# Shaping a minibinder against ArsC1

The starting design is a 76-residue minibinder with three helices. It lays the second and third against a short helix and the neighbouring loops of its target, the arsenate-mycothiol transferase ArsC1 from Alphaproteobacteria.

Target sequence: MSKTTVLFVCPDNSLLSPLAEAYLNFRAGGLMRAFSAGVAPSQELSRHVRRILSARGIDAKGLAPKPIDIFLMPHAEIPDRVVYLADQAPVALPPQWKTTTSSHWWNIAAKPPFPDGFGACATYFEKIAEAIDRLVEPPKTAGKAVSNRVA

Starting binder sequence: SESEREREEYRRAREEAIEKLRELIEILSGRDSESSEVIRAIAERILRYLEKNKLNIETYRKIAEIVSRILASLSQ

Predicted starting complex, target first:
Amino acid sequence: MSKTTVLFVCPDNSLLSPLAEAYLNFRAGGLMRAFSAGVAPSQELSRHVRRILSARGIDAKGLAPKPIDIFLMPHAEIPDRVVYLADQAPVALPPQWKTTTSSHWWNIAAKPPFPDGFGACATYFEKIAEAIDRLVEPPKTAGKAVSNRVA
Amino acid sequence: SESEREREEYRRAREEAIEKLRELIEILSGRDSESSEVIRAIAERILRYLEKNKLNIETYRKIAEIVSRILASLSQ
Repeated sequence: MSKTTVLFVCPDNSLLSPLAEAYLNFRAGGLMRAFSAGVAPSQELSRHVRRILSARGIDAKGLAPKPIDIFLMPHAEIPDRVVYLADQAPVALPPQWKTTTSSHWWNIAAKPPFPDGFGACATYFEKIAEAIDRLVEPPKTAGKAVSNRVA
Repeated sequence: SESEREREEYRRAREEAIEKLRELIEILSGRDSESSEVIRAIAERILRYLEKNKLNIETYRKIAEIVSRILASLSQ
């Protein structure tokens, strides 16, 4: 049974989407696989990413800004979900994704530039973590006690 | 001739895509990060496909363009 694949997108892949990638893989890595990308990737992660993740015991190994284009190349793996974390225009996705991939806007942040203080970045992380928790733990008011395993 | 120039452009585009993919894979193989492993795995899958199949010239050019951007971002 293959994992549900989620591609998190933010403008420069330096803060929001690396945090989301790390948290989802930490929280649900047995059921889901997260990646992250940017439309205009920066050279380095935000200086706050490793500190924020370390405070939660989450490994930041393997995080780096990367262009979304690597996921759009012919024969690349097609994600099940694309999630935009900031107020940004949607990326032009290959047509064959339209039948396999859903797009979502979580509105964690407004348009760049984002506040660069540690406290503001930690607040973004808490919003991301809450959204991911809702993704992996459906609301209790869902009607049936049906298995929520992905088939 | 026009036909020979078109064949040469095709060969160059294919060779460039393959060479850039190989360069990217080599650079990423020297790195120990999960993001590099993801990019390398995708690049390797594409390279194997190009070695066994022929694609149109536009696809080769698109691959080369994308890989060139990634290579540029890694060369800081």

Every structure and binding outcome here is computed, not measured.

Along binder helix 2, E34, I39, I42, I46 and Y49 follow the target from G62, past I70 and F71, to M73 and H75. Helix 3 covers target I70, M73 and P74, and its R69 forms a salt bridge with target D69. Each round makes substitutions in the template, meaning the best design so far.

## The binder's tail and the face of helix 2

Binder Q76, at the end of the chain, grazes target Q43. How is Q76E expected to bind relative to the template? Likely worse. The variant has no reliable pose, so its contacts cannot be read. One possible cause is repulsion between the new carboxylate and nearby target E44.

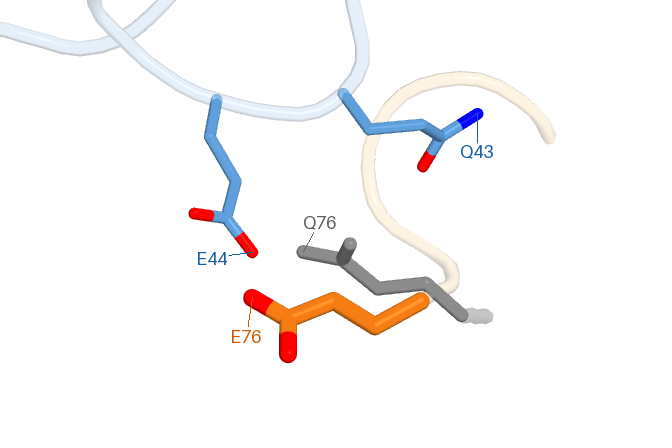
Q76E overlaid on the earlier pose, with the old side chain in gray, the new one in orange, and target Q43 and E44 in blue. Only one of the repeated predictions is pictured each time, with dashes for its possible hydrogen bonds; some don't hold up in repeat predictions, and the text doesn't count them.

Binder I42 rests on target I70 and F71, and Y49 on target H75. If I42T and Y49H were the only differences, would binding stay the same? Yes, roughly, according to the prediction. T42 now meets target A76, while H49 stays against H75 and adds a hydrogen bond to it. Both may be tolerated, or a gain may offset a loss.

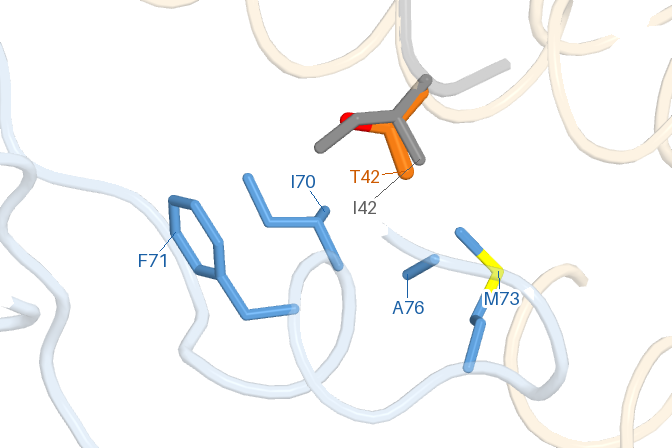
I42T with target I70, F71, M73 and A76.

Binder I39 lies against target K66 and I70, and Y49 against H75. Is it true that I39R with Y49W would outperform the template? No, the pair is predicted to underperform, and it finds no dependable placement. Either larger side chain might crowd the interface, but their effects cannot be separated.

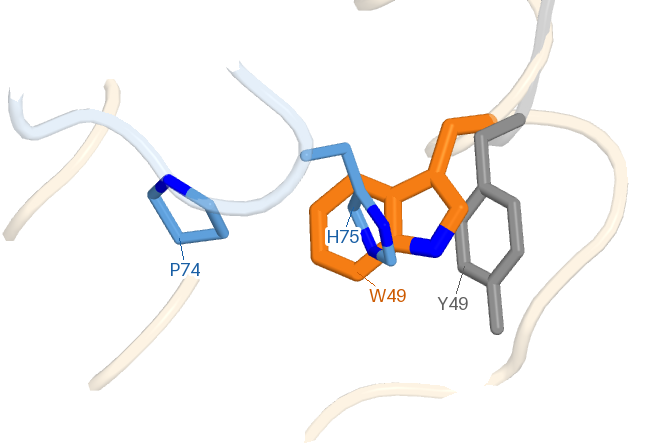
Y49W overlaid on the earlier pose, beside target P74 and H75.

## Helix 3 over target D69, M73 and P74

Binder V67 touches target M73. Is binding gained or reduced with V67E? Neither, in the prediction. E67 still reaches M73, and binder V38 picks up target A64. Perhaps glutamate's methylene groups supply the contact that valine did.

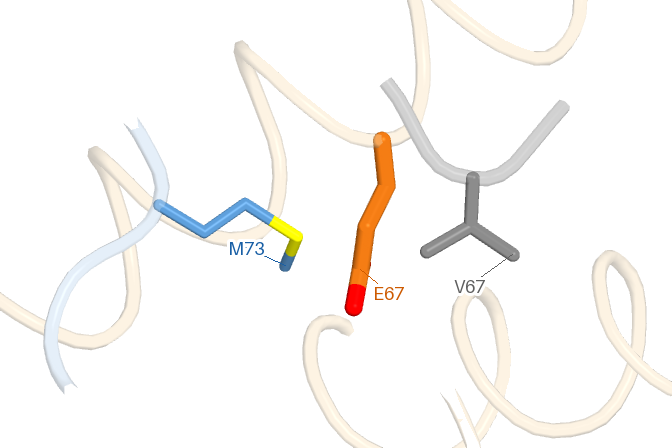
V67E with target M73.

Binder R69 pairs its charge with target D69. Does R69K tighten or loosen binding? Seemingly neither, as modelled. Lysine keeps the salt bridge and also lies against D69, suggesting that either positive side chain serves here.

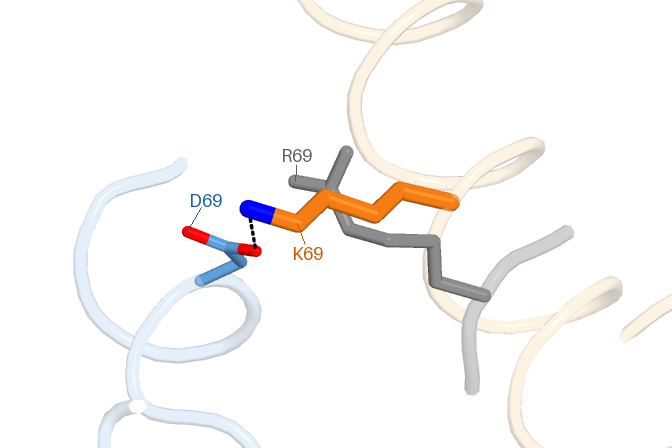
R69K with target D69.

Binder I63 sits against target P74. What is the expected outcome of I63T? Binding likely improves, and this variant becomes the template. T63 only skims P74, so added contact does not explain the gain. A smaller side chain may let the target loop settle more comfortably.

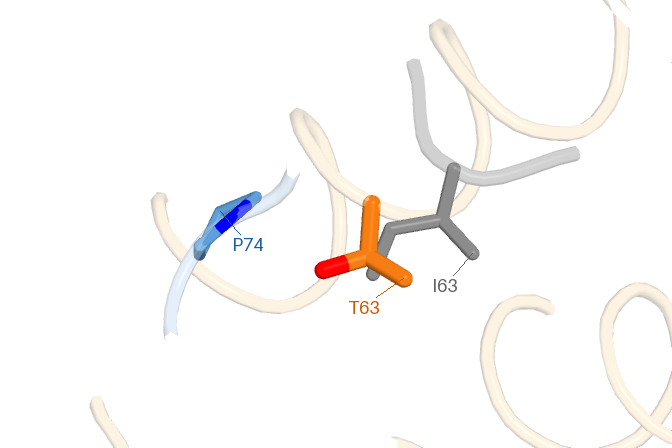
I63T with target P74.

## Helix 2 and its neighbour on helix 1

Binder I42 still covers target I70 and F71. Would binding remain the same with I42Q alone? No, it is predicted to decrease. Q42 retains I70 but loses F71, and binder I46 loses its contact with target A76. A polar amide is probably a poor partner for this hydrophobic patch, whereas the threonine tried earlier at least shares isoleucine's branched shape.

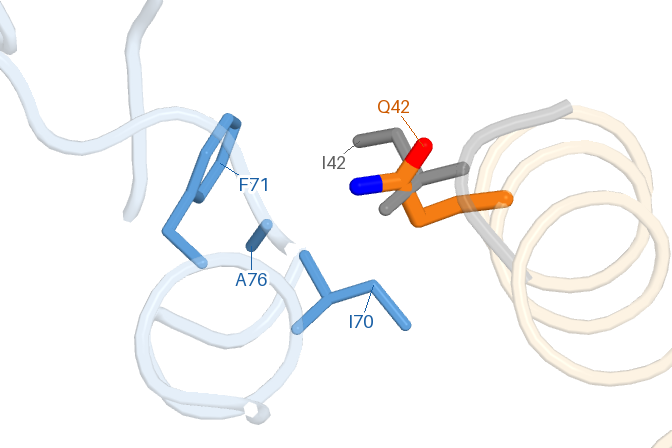
I42Q with target I70, F71 and A76.

In this template, binder E34 forms a salt bridge with target R50. Is it true that E34D would bind better? No, the two are predicted to be about level. The shorter D34 gives up the bridge and rests on target G62, so that particular charge pair appears dispensable.

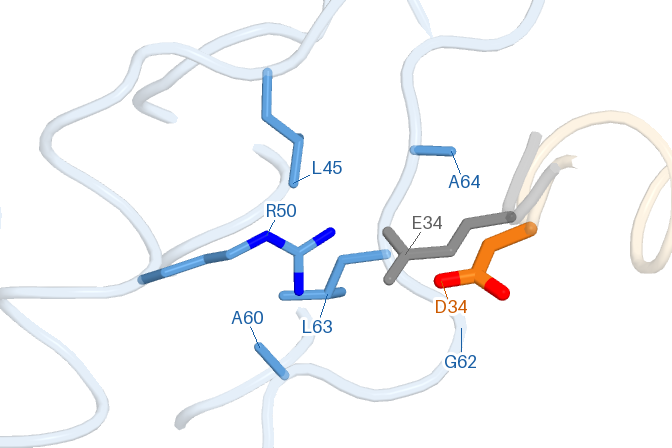
E34D with target L45, R50, A60, G62, L63 and A64.

Binder S35 brushes target A64 and P65, while Y49 leans on H75. Do S35V and Y49A together gain or reduce binding? They reduce predicted binding. V35 settles against A64 and A49 still reaches H75. Losing the aromatic ring may outweigh anything valine adds, though this pair alone cannot show that.

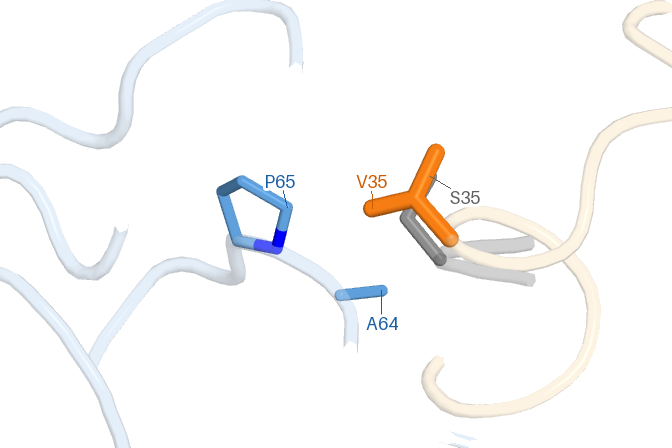
S35V with target A64 and P65.

With only Y49A, which removes the binder's ring from beside target H75, is binding tightened or loosened? Loosened, by the look of the prediction. A49 remains in touch with H75, but a methyl group offers far less surface than a ring. The isolated substitution suggests that how well H75 is covered matters.

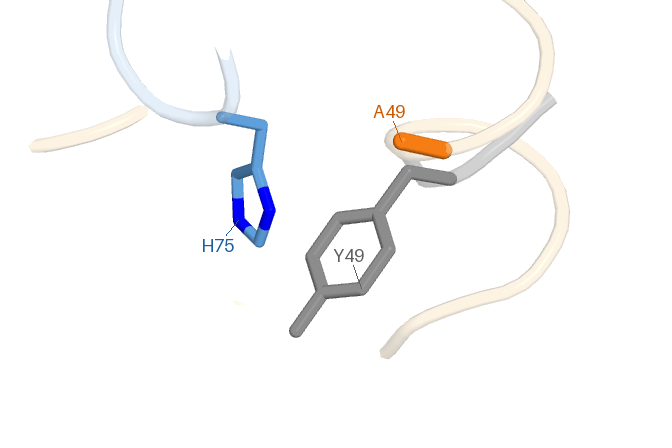
Y49A with target H75.

Binder L21, on helix 1, just reaches target M73, and E34 pairs with target R50. How should L21K with E34I compare with the template? Predicted binding is greatly impaired, and no trustworthy pose emerges. Lysine brings charge to a probably hydrophobic spot, while isoleucine removes a salt bridge. Either or both could be responsible.

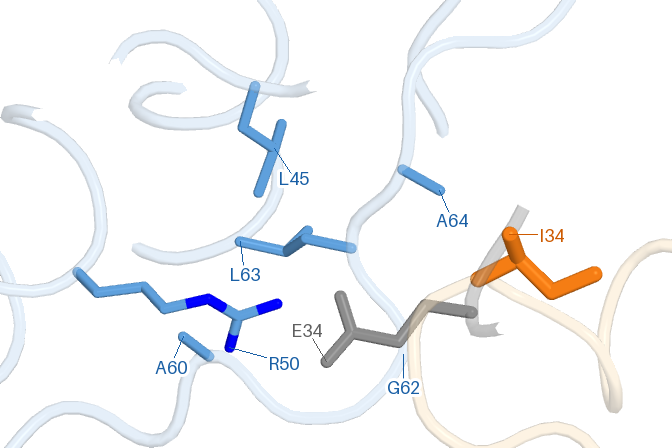
E34I with target L45, R50, A60, G62, L63 and A64.

Binder I39 contacts target K66 and I70, and Y49 contacts H75. Would binding hold steady with I39A and Y49A? No, it is expected to fall. A39 keeps only a faint contact with target I70, and A49 stays on H75. Since Y49A is unfavorable by itself, this round says little about I39A.

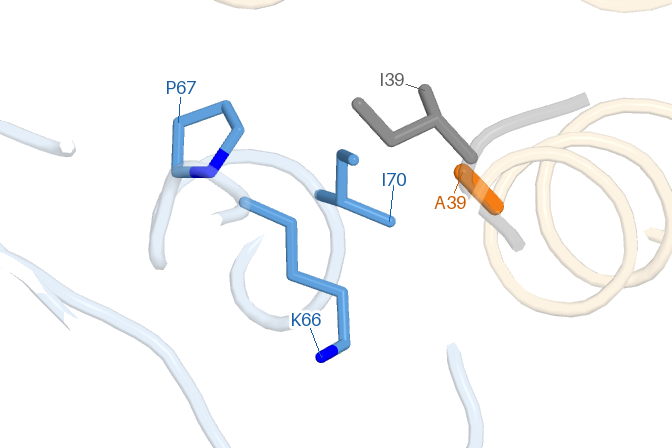
I39A with target K66, P67 and I70.

## Around the target's short helix and the H75 loop

Binder T59 rests on target P74, while S73 has no stable partner on the target. Is it true that T59A with S73K would outperform the template? Yes, it is predicted to, and both substitutions are carried forward.

A59 keeps the P74 contact. K73 forms a salt bridge with target D69 and a hydrogen bond to the backbone of target V39, and binder L21 now settles on target M73. Lysine's reach and charge offer a plausible explanation, although neither substitution is tested alone.

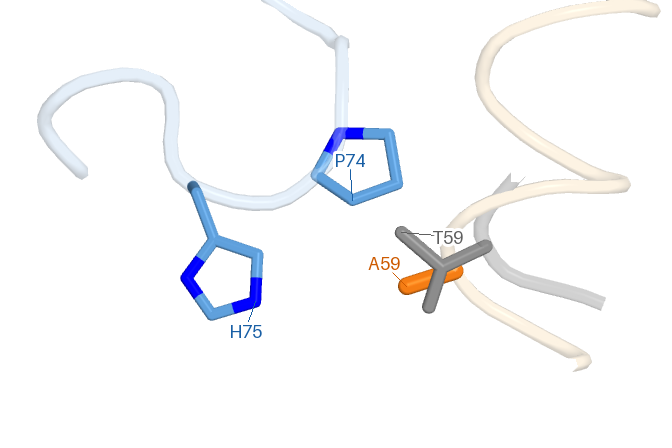
T59A with target P74 and H75.

Binder A43 lightly touches target I70. Is binding gained or reduced with A43E? Sharply reduced, in the prediction, and the binder can no longer be placed with confidence. There is probably little room for a larger, charged group beside that hydrophobic side chain.

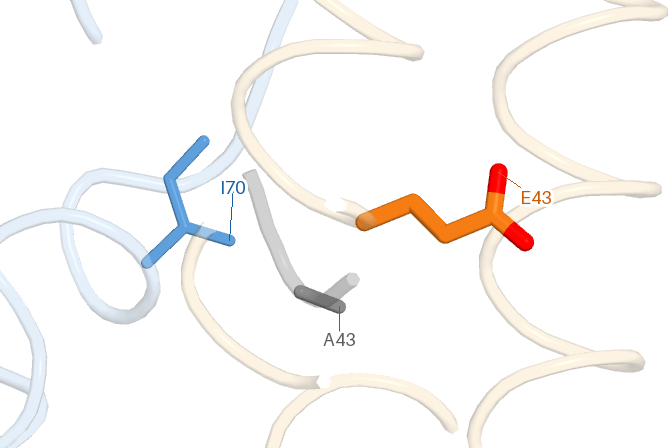
A43E with target I70.

Binder L55, in the loop between helices 2 and 3, lies against target H75. Does L55S tighten or loosen binding? It tightens it greatly, as modelled, and joins the template. S55 forms a hydrogen bond with H75. Elsewhere, binder V67 gains contact with target M73, while binder L21 loses M73 and binder I66 loses target L72. A small hydroxyl likely suits the histidine's polar ring nitrogens better than leucine does, though the shifts in packing may contribute.

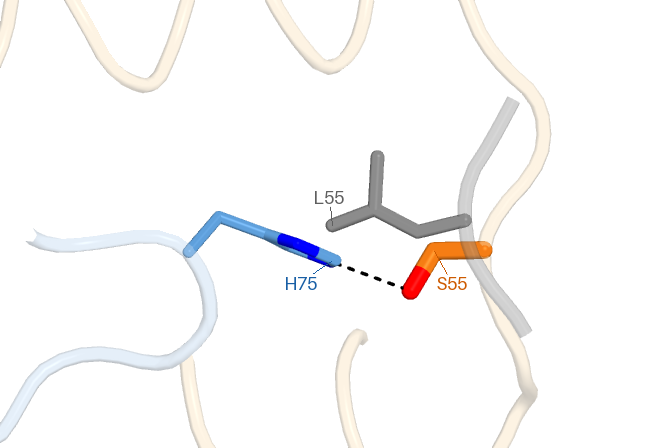
L55S with target H75.

## The end of helix 1 and the first half of helix 2

Binder G30 makes no lasting target contact, while I39 now lies across target K66, P67 and I70. What is expected of G30K with I39A? Likely improved binding, and the template takes both.

K30 also lacks a steady partner, and A39 only grazes target I70. Binder L21, E34 and V38 gain contacts with target M73, K61 and F35, respectively, while binder V67 loses M73. The smaller alanine may let helix 2 resettle, or replacing glycine may steady helix 1. The credit cannot be divided.

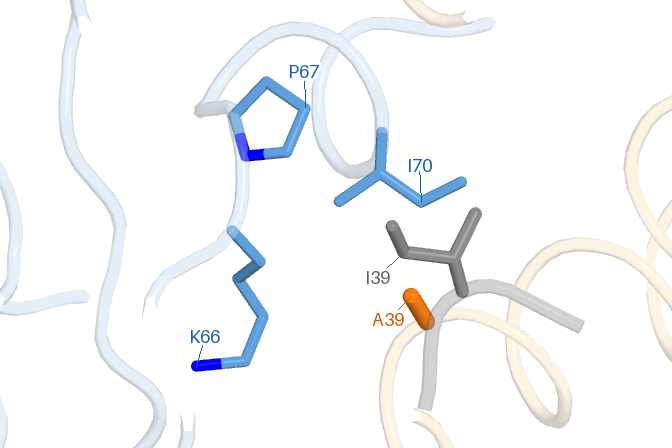
I39A with target K66, P67 and I70.

Binder S33 has no regular target contact, and I42 sits on target I70 and F71. If S33D and I42Q were the only differences, would binding remain the same? No, it is predicted to drop steeply. D33 finds no partner, and Q42 merely brushes target I70, F71, M73 and E77. Weaker hydrophobic packing fits the earlier result for I42Q, though S33D may add to the loss.

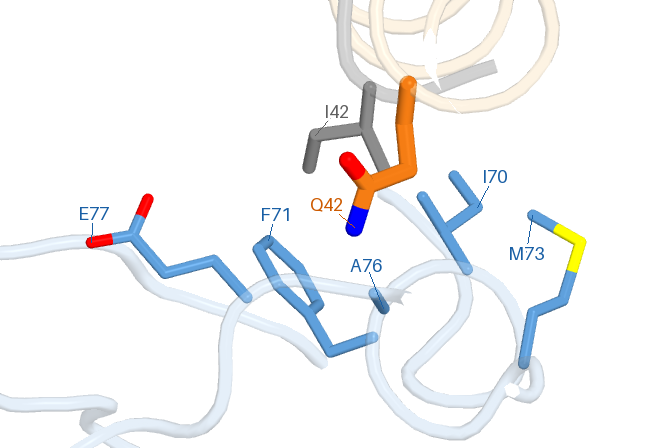
I42Q with target I70, F71, M73, A76 and E77.

Binder A41 does not consistently reach the target. Is it true that A41M would outperform the template? No, the prediction is a near tie. M41 just reaches target F35, apparently too lightly to matter.

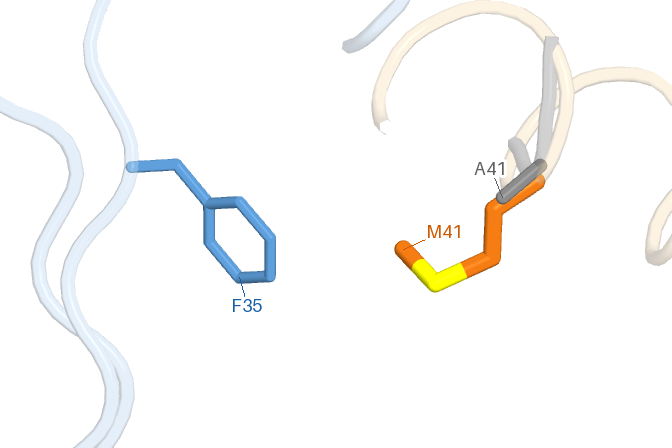
A41M with target F35.

Binder L28 has no stable target contact, and E34 now rests on target K61. With L28A and E34S, is binding tightened or loosened? Much loosened, by the look of the model, and the binder adopts a different pose. Neither new residue holds on to the target. L28 may support the binder's own fold, or E34 may help position helix 2, but the pair leaves the cause open.

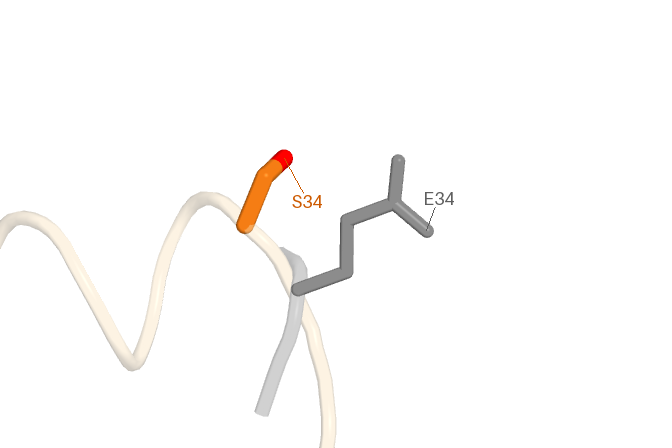
E34S with the old binder overlaid on the new pose, and no target residue near enough to draw.

## The whole interface

The best design overall is the template produced by G30K and I39A, which also carries L55S, T59A, I63T and S73K. It is predicted to bind far better than the starting design, and its interface is modelled with confidence.

Final binder sequence: SESEREREEYRRAREEAIEKLRELIEILSKRDSESSEVARAIAERILRYLEKNKSNIEAYRKTAEIVSRILAKLSQ

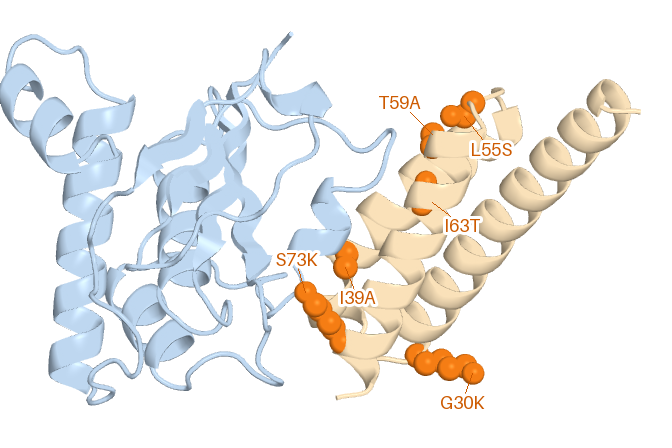
The final complex, with the target in pale blue, the binder in pale orange, and side chains that differ from the start as orange spheres.

The predictions favor a hydrophobic centre. Binder I42 covers target I70 and F71, and binder L21, I46 and I66 gather around target M73. Binder V38 meets target F35 and K66, while binder I70 meets target P67, D69 and I70. Of these binder positions, only 42 is tested alone, and there isoleucine is favored over glutamine.

At target H75, the predictions favor a ring at binder position 49 and a small hydrogen-bonding serine at 55. Beside target P74, threonine is preferred to isoleucine at 63, and alanine is accommodated at 59. Target D69 is best matched with positive charge: arginine or lysine at binder position 69, joined in the best design by K73, which also reaches the backbone of target V39. Alanine at 39 is favored together with G30K, and either acidic residue serves at 34.

The predictions argue against glutamate at binder positions 43 and 76, glutamine at 42 and alanine at 49. They also disfavor I39R with Y49W, L21K with E34I, and L28A with E34S, although that evidence applies only to the pairs.